Scientist: The target is the divalent-cation tolerance protein CutA from unclassified Euryarchaeota: MARQAHIRDLNHPYGDRLNPRKYTSRIMSVVKVTTTLPISWKEFEVGEWAHTFLTEGVVACVQIDKIRSMYYWESRANSEEEWRISITTDISILTQLIQSIESVHPYDTPQIIWSAVNSNENYSKWVKEAIK

The starting minibinder is: MSSPPPRIEARLLLSLETYLEILKNPEARRGLRRARRRAIERARARSGADDGEFDYDATVTWTDDDGNVRERSISFHVRYRAPRR

Here is the predicted structure of the unmutated complex.
Amino acid sequence: MARQAHIRDLNHPYGDRLNPRKYTSRIMSVVKVTTTLPISWKEFEVGEWAHTFLTEGVVACVQIDKIRSMYYWESRANSEEEWRISITTDISILTQLIQSIESVHPYDTPQIIWSAVNSNENYSKWVKEAIK
Amino acid sequence: MSSPPPRIEARLLLSLETYLEILKNPEARRGLRRARRRAIERARARSGADDGEFDYDATVTWTDDDGNVRERSISFHVRYRAPRR
């Protein structure tokens, strides 16, 4: 580590070096986006659907797993399997990603949720480089 | 976290090449969204009695960056479920 990075804020307690705000600049550029797909799709179909966003260049990484969703709806307890699609991308392309997902999502009212997240610097650089 | 239970699934059927062409162009994306909405509306109109499925065909038209008019046929495979009794 260069001494300039260490000298950067000499008036702060030692703990401030561990504060993400003190390590500058791009706070929370990485975004996690989650949606679901019908369990009736075969795994390879889910993979092809998700792969299109990789080819489009709007995601760095896609993770796919089978989940059980439990909820009340119309006063009834429901339990069903779904495919969960977990996407890592950069904030700079989030709007395009959300629009792409909405355009091709099979559900009439899909769940598409996201959050900005912290990451180590090398990972956030990789995410930014992975998108077009 | 979980979606509301879906009554309608409208799966887009087109090649990766066509998909990428449409998603690059904002006008084409809007056309795709309109076509999807119409497919869903058709399914809602049918869903009152029983489960069912159908194909919904549409055309997406746009002007590309070079000023050329482009046109692509698209299809949705639509499945719907009747409301629970």

Colleague: However plausible they seem, the structures and binding effects here are all computed, not measured.

Scientist: The first step is L20V, in the binder's first helix, where the leucine rests on target T55 and E56. What's the predicted binding verdict?

Colleague: Favorable: stronger binding is predicted, so this becomes the baseline. Valine keeps T55, while binder K24 picks up target E56, and binder L23 and E9 reach target V104 and W41. The shorter side chain may let its neighbors settle closer.

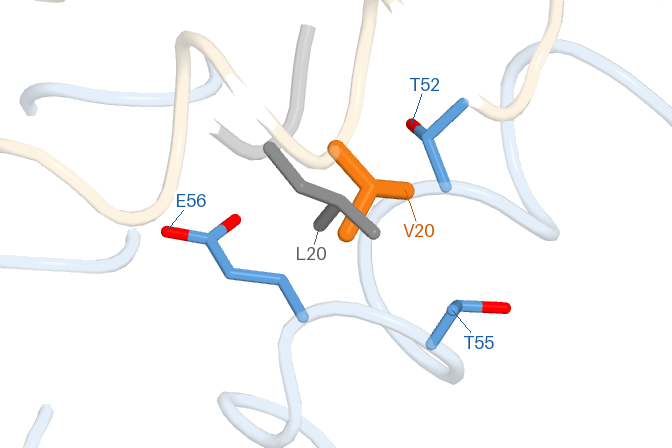
L20V beside target T52, T55 and E56, with the old side chain gray, the new one orange and target residues blue. The close-ups each come from a single predicted structure, whose polar contacts are dashed; only those that persist from model to model count as bonds in the text.

Scientist: Binder P5, in the N-terminal loop, lies against target Y71 and W73. Is P5G likely to strengthen binding?

Colleague: No, it's predicted to be neutral, and the baseline stays. Glycine only grazes those rings, so the proline's packing seems dispensable.

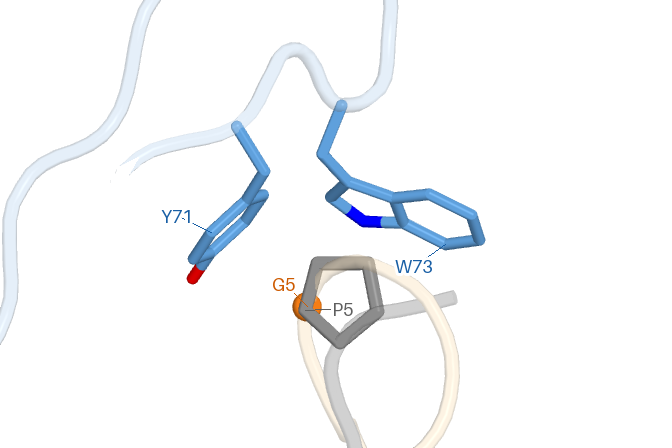
P5G beside target Y71 and W73.

Scientist: Would I regret ordering E9D, L23I and R44Q together? In the binder's first strand, E9 touches target P38 and P106 and hydrogen-bonds to W41. Binder L23 sits on target E56, S100 and V104, and second-helix R44 salt-bridges target D108.

Colleague: Probably; predicted binding gets far worse, with no reliable placement on the target. Shorter reach, altered branching or lost charge could each be responsible.

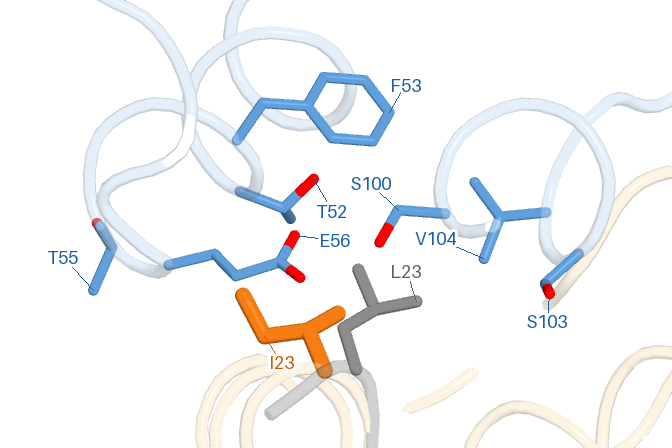
L23I overlaid on the earlier pose, near target T52, E56, S100 and V104.

Scientist: Next come R7N, R33H and R79K. Binder loop residue R7 salt-bridges target E74, second-helix R33 leans on target S103, and third-strand R79 brushes target S40. What's the computed verdict?

Colleague: Unfavorable: weaker binding is predicted. Positions 7 and 79 have no stable contact, and histidine only skims target E102 and S103. Losing arginine's reach may hurt, but the effects can't be separated.

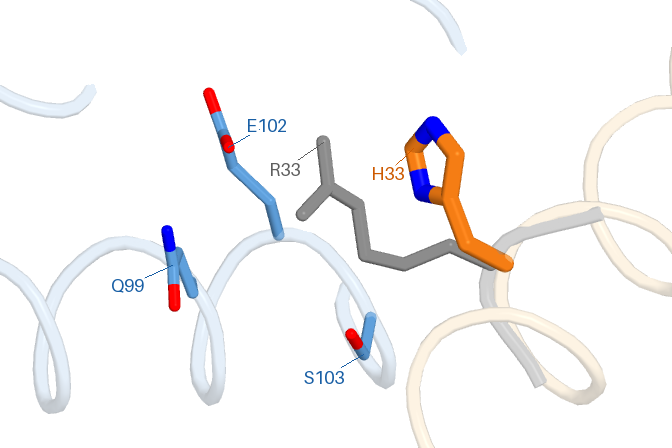
R33H beside target Q99, E102 and S103.

Scientist: Binder I8, in the first strand, packs against target D108 and pairs with its backbone. Is I8Y likely to strengthen binding?

Colleague: No, it probably weakens it in the model. Tyrosine still touches D108, but the backbone hydrogen bond goes, and binder R29 leaves target Q99 and S100. The bulky ring may shift how the binder sits.

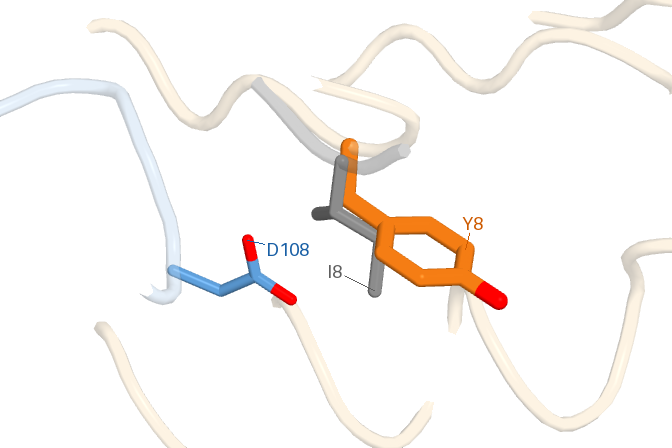
I8Y beside target D108.

Scientist: Are P6R, L16T and Y19V a set I'd regret ordering? Binder loop residue P6 touches target Y107; in the first helix, L16 covers target H51 and T52, and Y19 covers T52 and V104.

Colleague: No, predicted binding improves greatly, and all three enter the baseline. R6 keeps Y107, hydrogen-bonds to it, and salt-bridges target E80 and E82. Binder T16 hardly touches the target, and V19 retains only T52. Placing a positive charge by an acidic patch is an attractive explanation, though the smaller helix residues could also help.

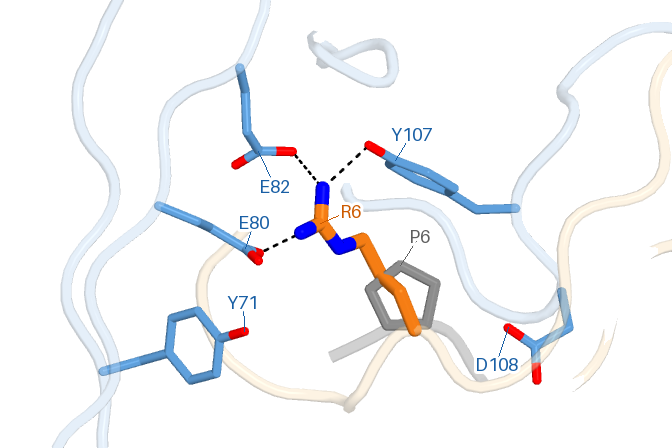
P6R beside target E80, E82 and Y107.

Scientist: What's the predicted verdict on S2E, R11L and R84D? Binder S2 makes only glancing contacts, first-strand R11 packs on target W41 and salt-bridges E45, and tail residue R84 salt-bridges target E74 and hydrogen-bonds to N78.

Colleague: Unfavorable: modelled binding is weaker. Binder E2 finds no lasting partner, L11 keeps W41 but loses E45, and D84 pairs with target R76 instead. Binder R7 and E9 also lose their bonds to target E74 and W41. The new salt bridge apparently can't cover those losses.

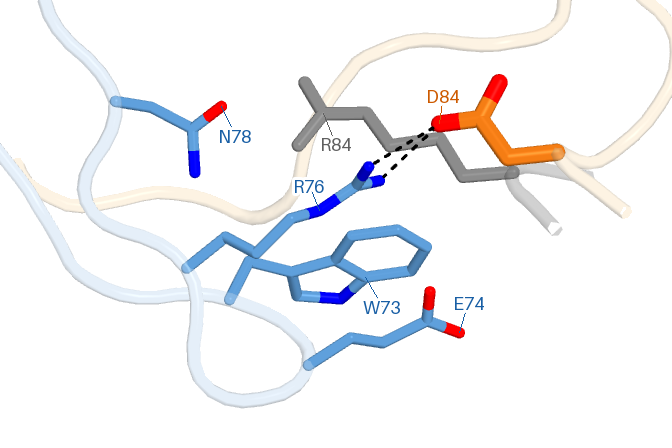
R84D beside target E74, R76 and N78.

Scientist: Are S2K, E9R and R36P likely to strengthen binding? Binder S2 is peripheral, E9 contacts target W41 and P106, and second-helix R36 hydrogen-bonds to the target backbone at E102, H105 and Y107.

Colleague: No, they're predicted to weaken it severely, leaving no dependable pose. I suspect R36P, since proline can't donate those bonds and tends to disrupt helices.

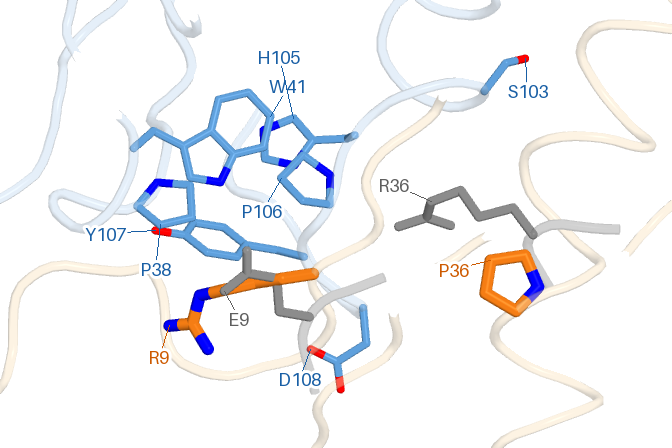
R36P and E9R overlaid on the earlier pose, near target W41, H105, P106 and Y107.

Scientist: Would I regret E9R alone, replacing the same contacts with target W41 and P106?

Colleague: Not really; predicted binding is unchanged, so the baseline stands. Arginine lies against target P38 and Y107 instead. This position tolerates charge reversal, which points to R36P, S2K or the combination in the previous step.

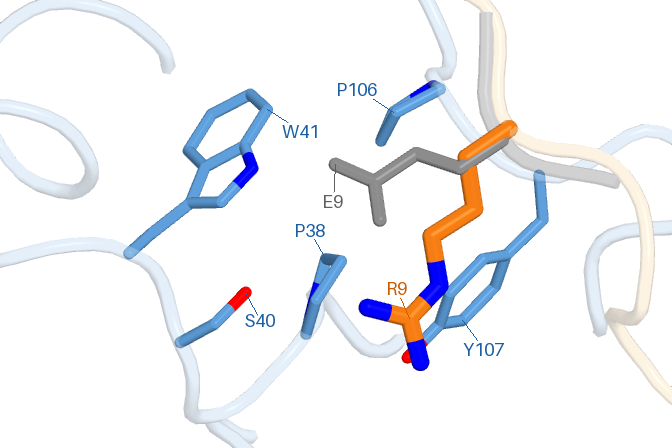
E9R beside target P38, W41, P106 and Y107.

Scientist: Now P4R, R6A and V19F. Binder loop residue P4 touches target T109, R6 engages target E80, E82 and Y107, and V19 touches target T52. What's the modelled verdict?

Colleague: Very unfavorable: much weaker binding is predicted. Binder R4 only brushes target Y71 and W73, A6 keeps just the Y107 packing, and F19 adds target V104. That fits a need for R6's salt bridges, but restoring a ring at 19 could also be costly.

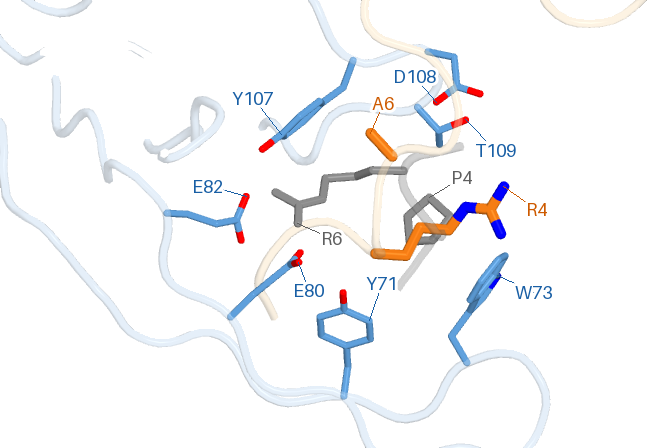
R6A and P4R near target Y71, W73, E80, E82 and Y107.

Scientist: Are L23G, R29N and I40F likely to strengthen binding? Binder L23 covers target E56, S100 and V104. In the second helix, R29 salt-bridges target E56 and contacts Q99 and S100, while I40 rests on target D108.

Colleague: No, they're predicted to weaken it. Glycine makes only faint contact, N29 hydrogen-bonds to target S103 instead, and F40 adds target Y107 as binder I8 loses its D108 packing. Glycine may leave a gap and loosen the helix, though it isn't tested alone.

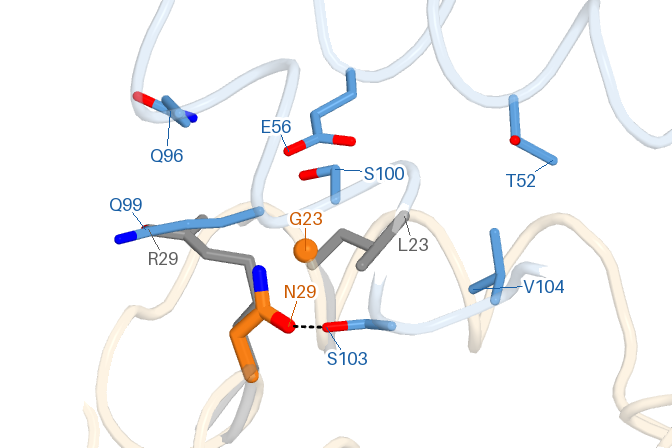
L23G and R29N near target E56, Q99, S100, S103 and V104.

Scientist: Binder L32, in the second helix, sits against target S103. Is L32F something I'd regret ordering?

Colleague: Probably; computed binding gets much worse. Phenylalanine adds target V104, but binder R29 loses its packing on target Q99, and binder R36 its bond to target E102. The ring may be too large, nudging the helix out of place.

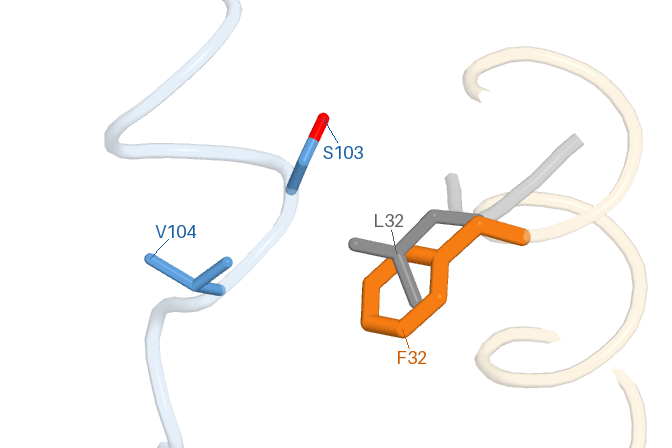
L32F beside target S103 and V104.

Scientist: What's the predicted verdict on S2F, S3M and R84N? Binder S2 and S3 graze the target around Y71, while R84 holds target E74 and N78.

Colleague: Indifferent: no real change is expected, and the baseline stays. Binder F2 packs on Y71, M3 has no stable contact, and N84 just brushes target R76. Binder R7's salt bridge to target E74 goes, while R33 gains one to target E102. The termini seem forgiving, unless gains and losses cancel.

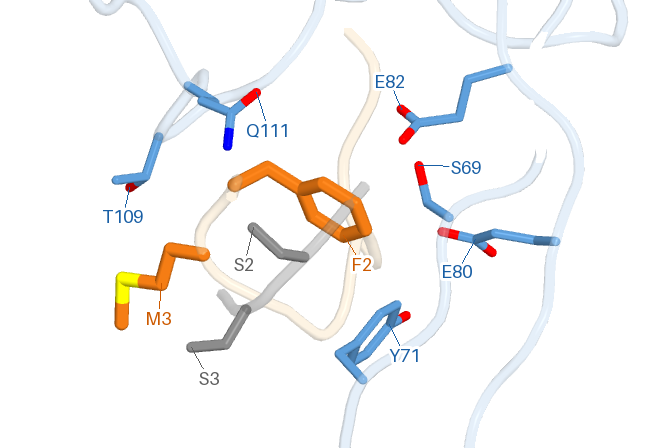
S2F and S3M near target Y71, E80 and Q111, with the old binder overlaid on the new pose.

Scientist: Are P5G, R7P and A58G likely to strengthen binding? Binder P5 touches target W73, R7 salt-bridges target E74, and second-strand A58 has no lasting target contact.

Colleague: Yes, that's the prediction, and all three join the baseline. Binder G5 makes a backbone hydrogen bond to target Y71, P7 takes over W73, and G58 still has no partner. Binder R29 and R84 gain backbone hydrogen bonds with target S103 and E74. P5G alone is neutral on an earlier baseline, so a flexible glycine and a rigid proline may reshape the loop together.

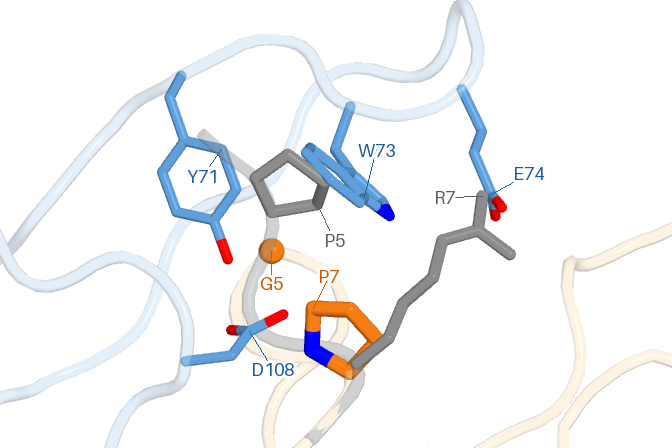
R7P and P5G near target Y71, W73 and E74.

Scientist: Would I regret ordering R11I, R29Y and R85L? Binder R11 holds target W41 and E45, R29 spans target E56, Q96, Q99, S100 and S103, and terminal R85 makes a backbone hydrogen bond to target R76.

Colleague: Probably; predicted binding falls sharply, and no trustworthy pose emerges. Both sets that make position 11 hydrophobic fare worse, hinting that the E45 salt bridge matters, but tyrosine at 29 could also fit badly.

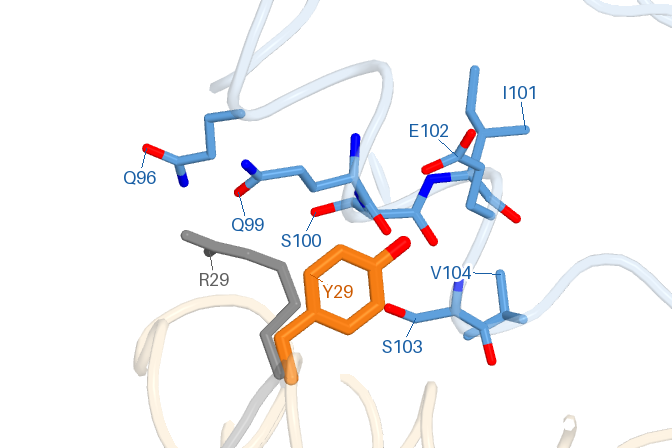
R29Y overlaid on the earlier pose, near target Q96, Q99, S100 and S103.

Scientist: What's the computed verdict on E9Q, R29E and R85F? Binder E9 contacts target P38 and W41, and R29 and R85 start with the contacts I just described.

Colleague: Indifferent: no real change is predicted, so none is kept. Binder Q9 lies on target P38 and Y107, E29 hydrogen-bonds to target S103, and F85 packs on target E74. Despite its many contacts, R29 appears replaceable, at least in this combination.

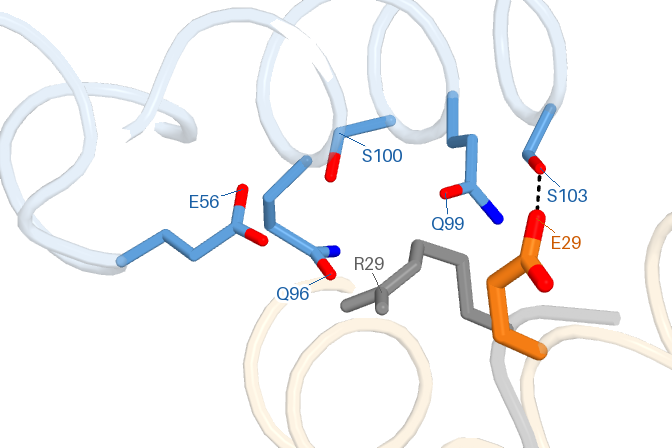
R29E near target E56, Q99, S100 and S103.

Scientist: Are S3R, G5A and L23A likely to strengthen binding? Binder S3 hydrogen-bonds to target E80, G5 bonds to target Y71 through its backbone, and L23 covers target E56, S100 and V104.

Colleague: No, binding is expected to be far weaker. Binder R3 salt-bridges target E74, A5 trades the hydrogen bond for packing on target Y71 and W73, and A23 keeps only E56. Binder P7 loses W73, and R29 its E56 salt bridge. Both a shifted loop and lost leucine packing are plausible causes.

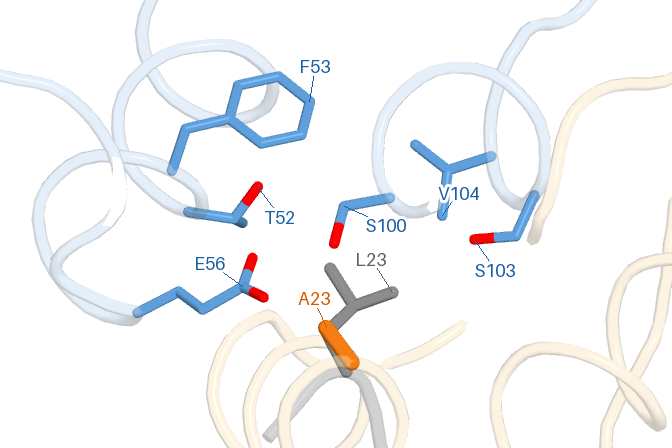
L23A near target E56, S100 and V104.

Scientist: Binder P83, in the tail, only skims target E74. Is P83R something I'd regret ordering?

Colleague: Not really; modelled binding is unchanged, and the baseline stays. Arginine finds no steady partner, and binder R84 and R85 lose their backbone hydrogen bonds to target E74 and R76. Those tail contacts seem to matter little.

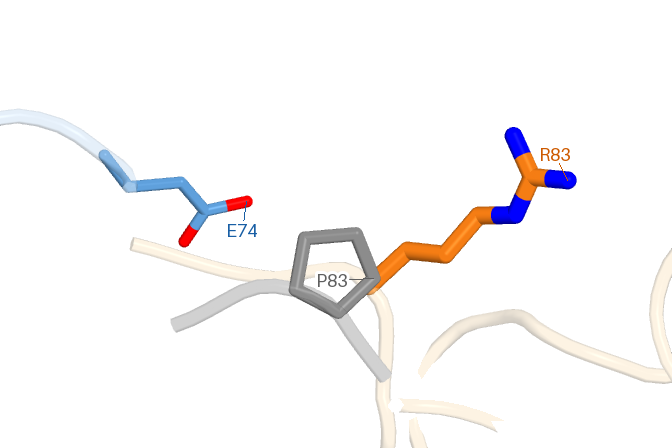
P83R beside target E74.

Scientist: What's the predicted verdict on R6W, A10V and V20N? Binder R6 salt-bridges target E82 and packs on Y107, first-strand A10 pairs with the backbone of target P106, and V20 rests on target T52 and T55.

Colleague: Very unfavorable: computed binding is much weaker. Tryptophan only grazes target D108, V10 keeps the backbone bond, and N20 retains only T55. Losing R6's charge is again a suspect, as is a polar residue at 20.

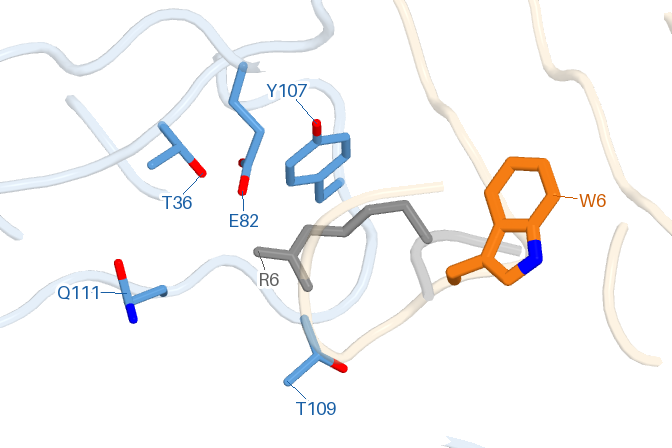
R6W near target E82, Y107 and T109.

Scientist: Which design comes out best overall?

Colleague: The baseline carrying P5G, P6R, R7P, L16T, Y19V, L20V and A58G, predicted to bind far better than the start, with a confidently modelled interface: MSSPGRPIEARLLLSTETVVEILKNPEARRGLRRARRRAIERARARSGADDGEFDYDGTVTWTDDDGNVRERSISFHVRYRAPRR

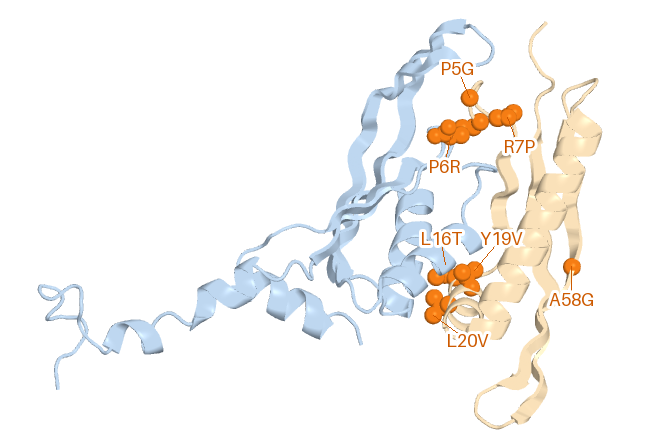
The final complex, with the target pale blue, the binder pale orange and side chains that differ from the start as orange spheres.

Scientist: So what does this target want from a binder?

Colleague: The predictions favor arginine at binder position 6, by target E82 and Y107, flanked by glycine at 5 and proline at 7 against target Y71 and W73. In the strand, they favor isoleucine over tyrosine at 8, backbone pairing between 10 and target P106, and arginine at 11 for target W41 and E45.

In the binder's helices, they favor modest aliphatic side chains: valines at 19 and 20 by target T52 and T55, and leucines at 23 and 32 by target S100, S103 and V104. Binder R36 reaches the target backbone at H105 and Y107, and R44 pairs with target D108. Most of these preferences come from grouped substitutions, so individual credit is uncertain.

Binder positions 9 and 29 and the termini look more permissive. The predictions argue against aromatic rings at 8 or 32, proline at 36, shrinking L23, and removing the charge at 6 or 11.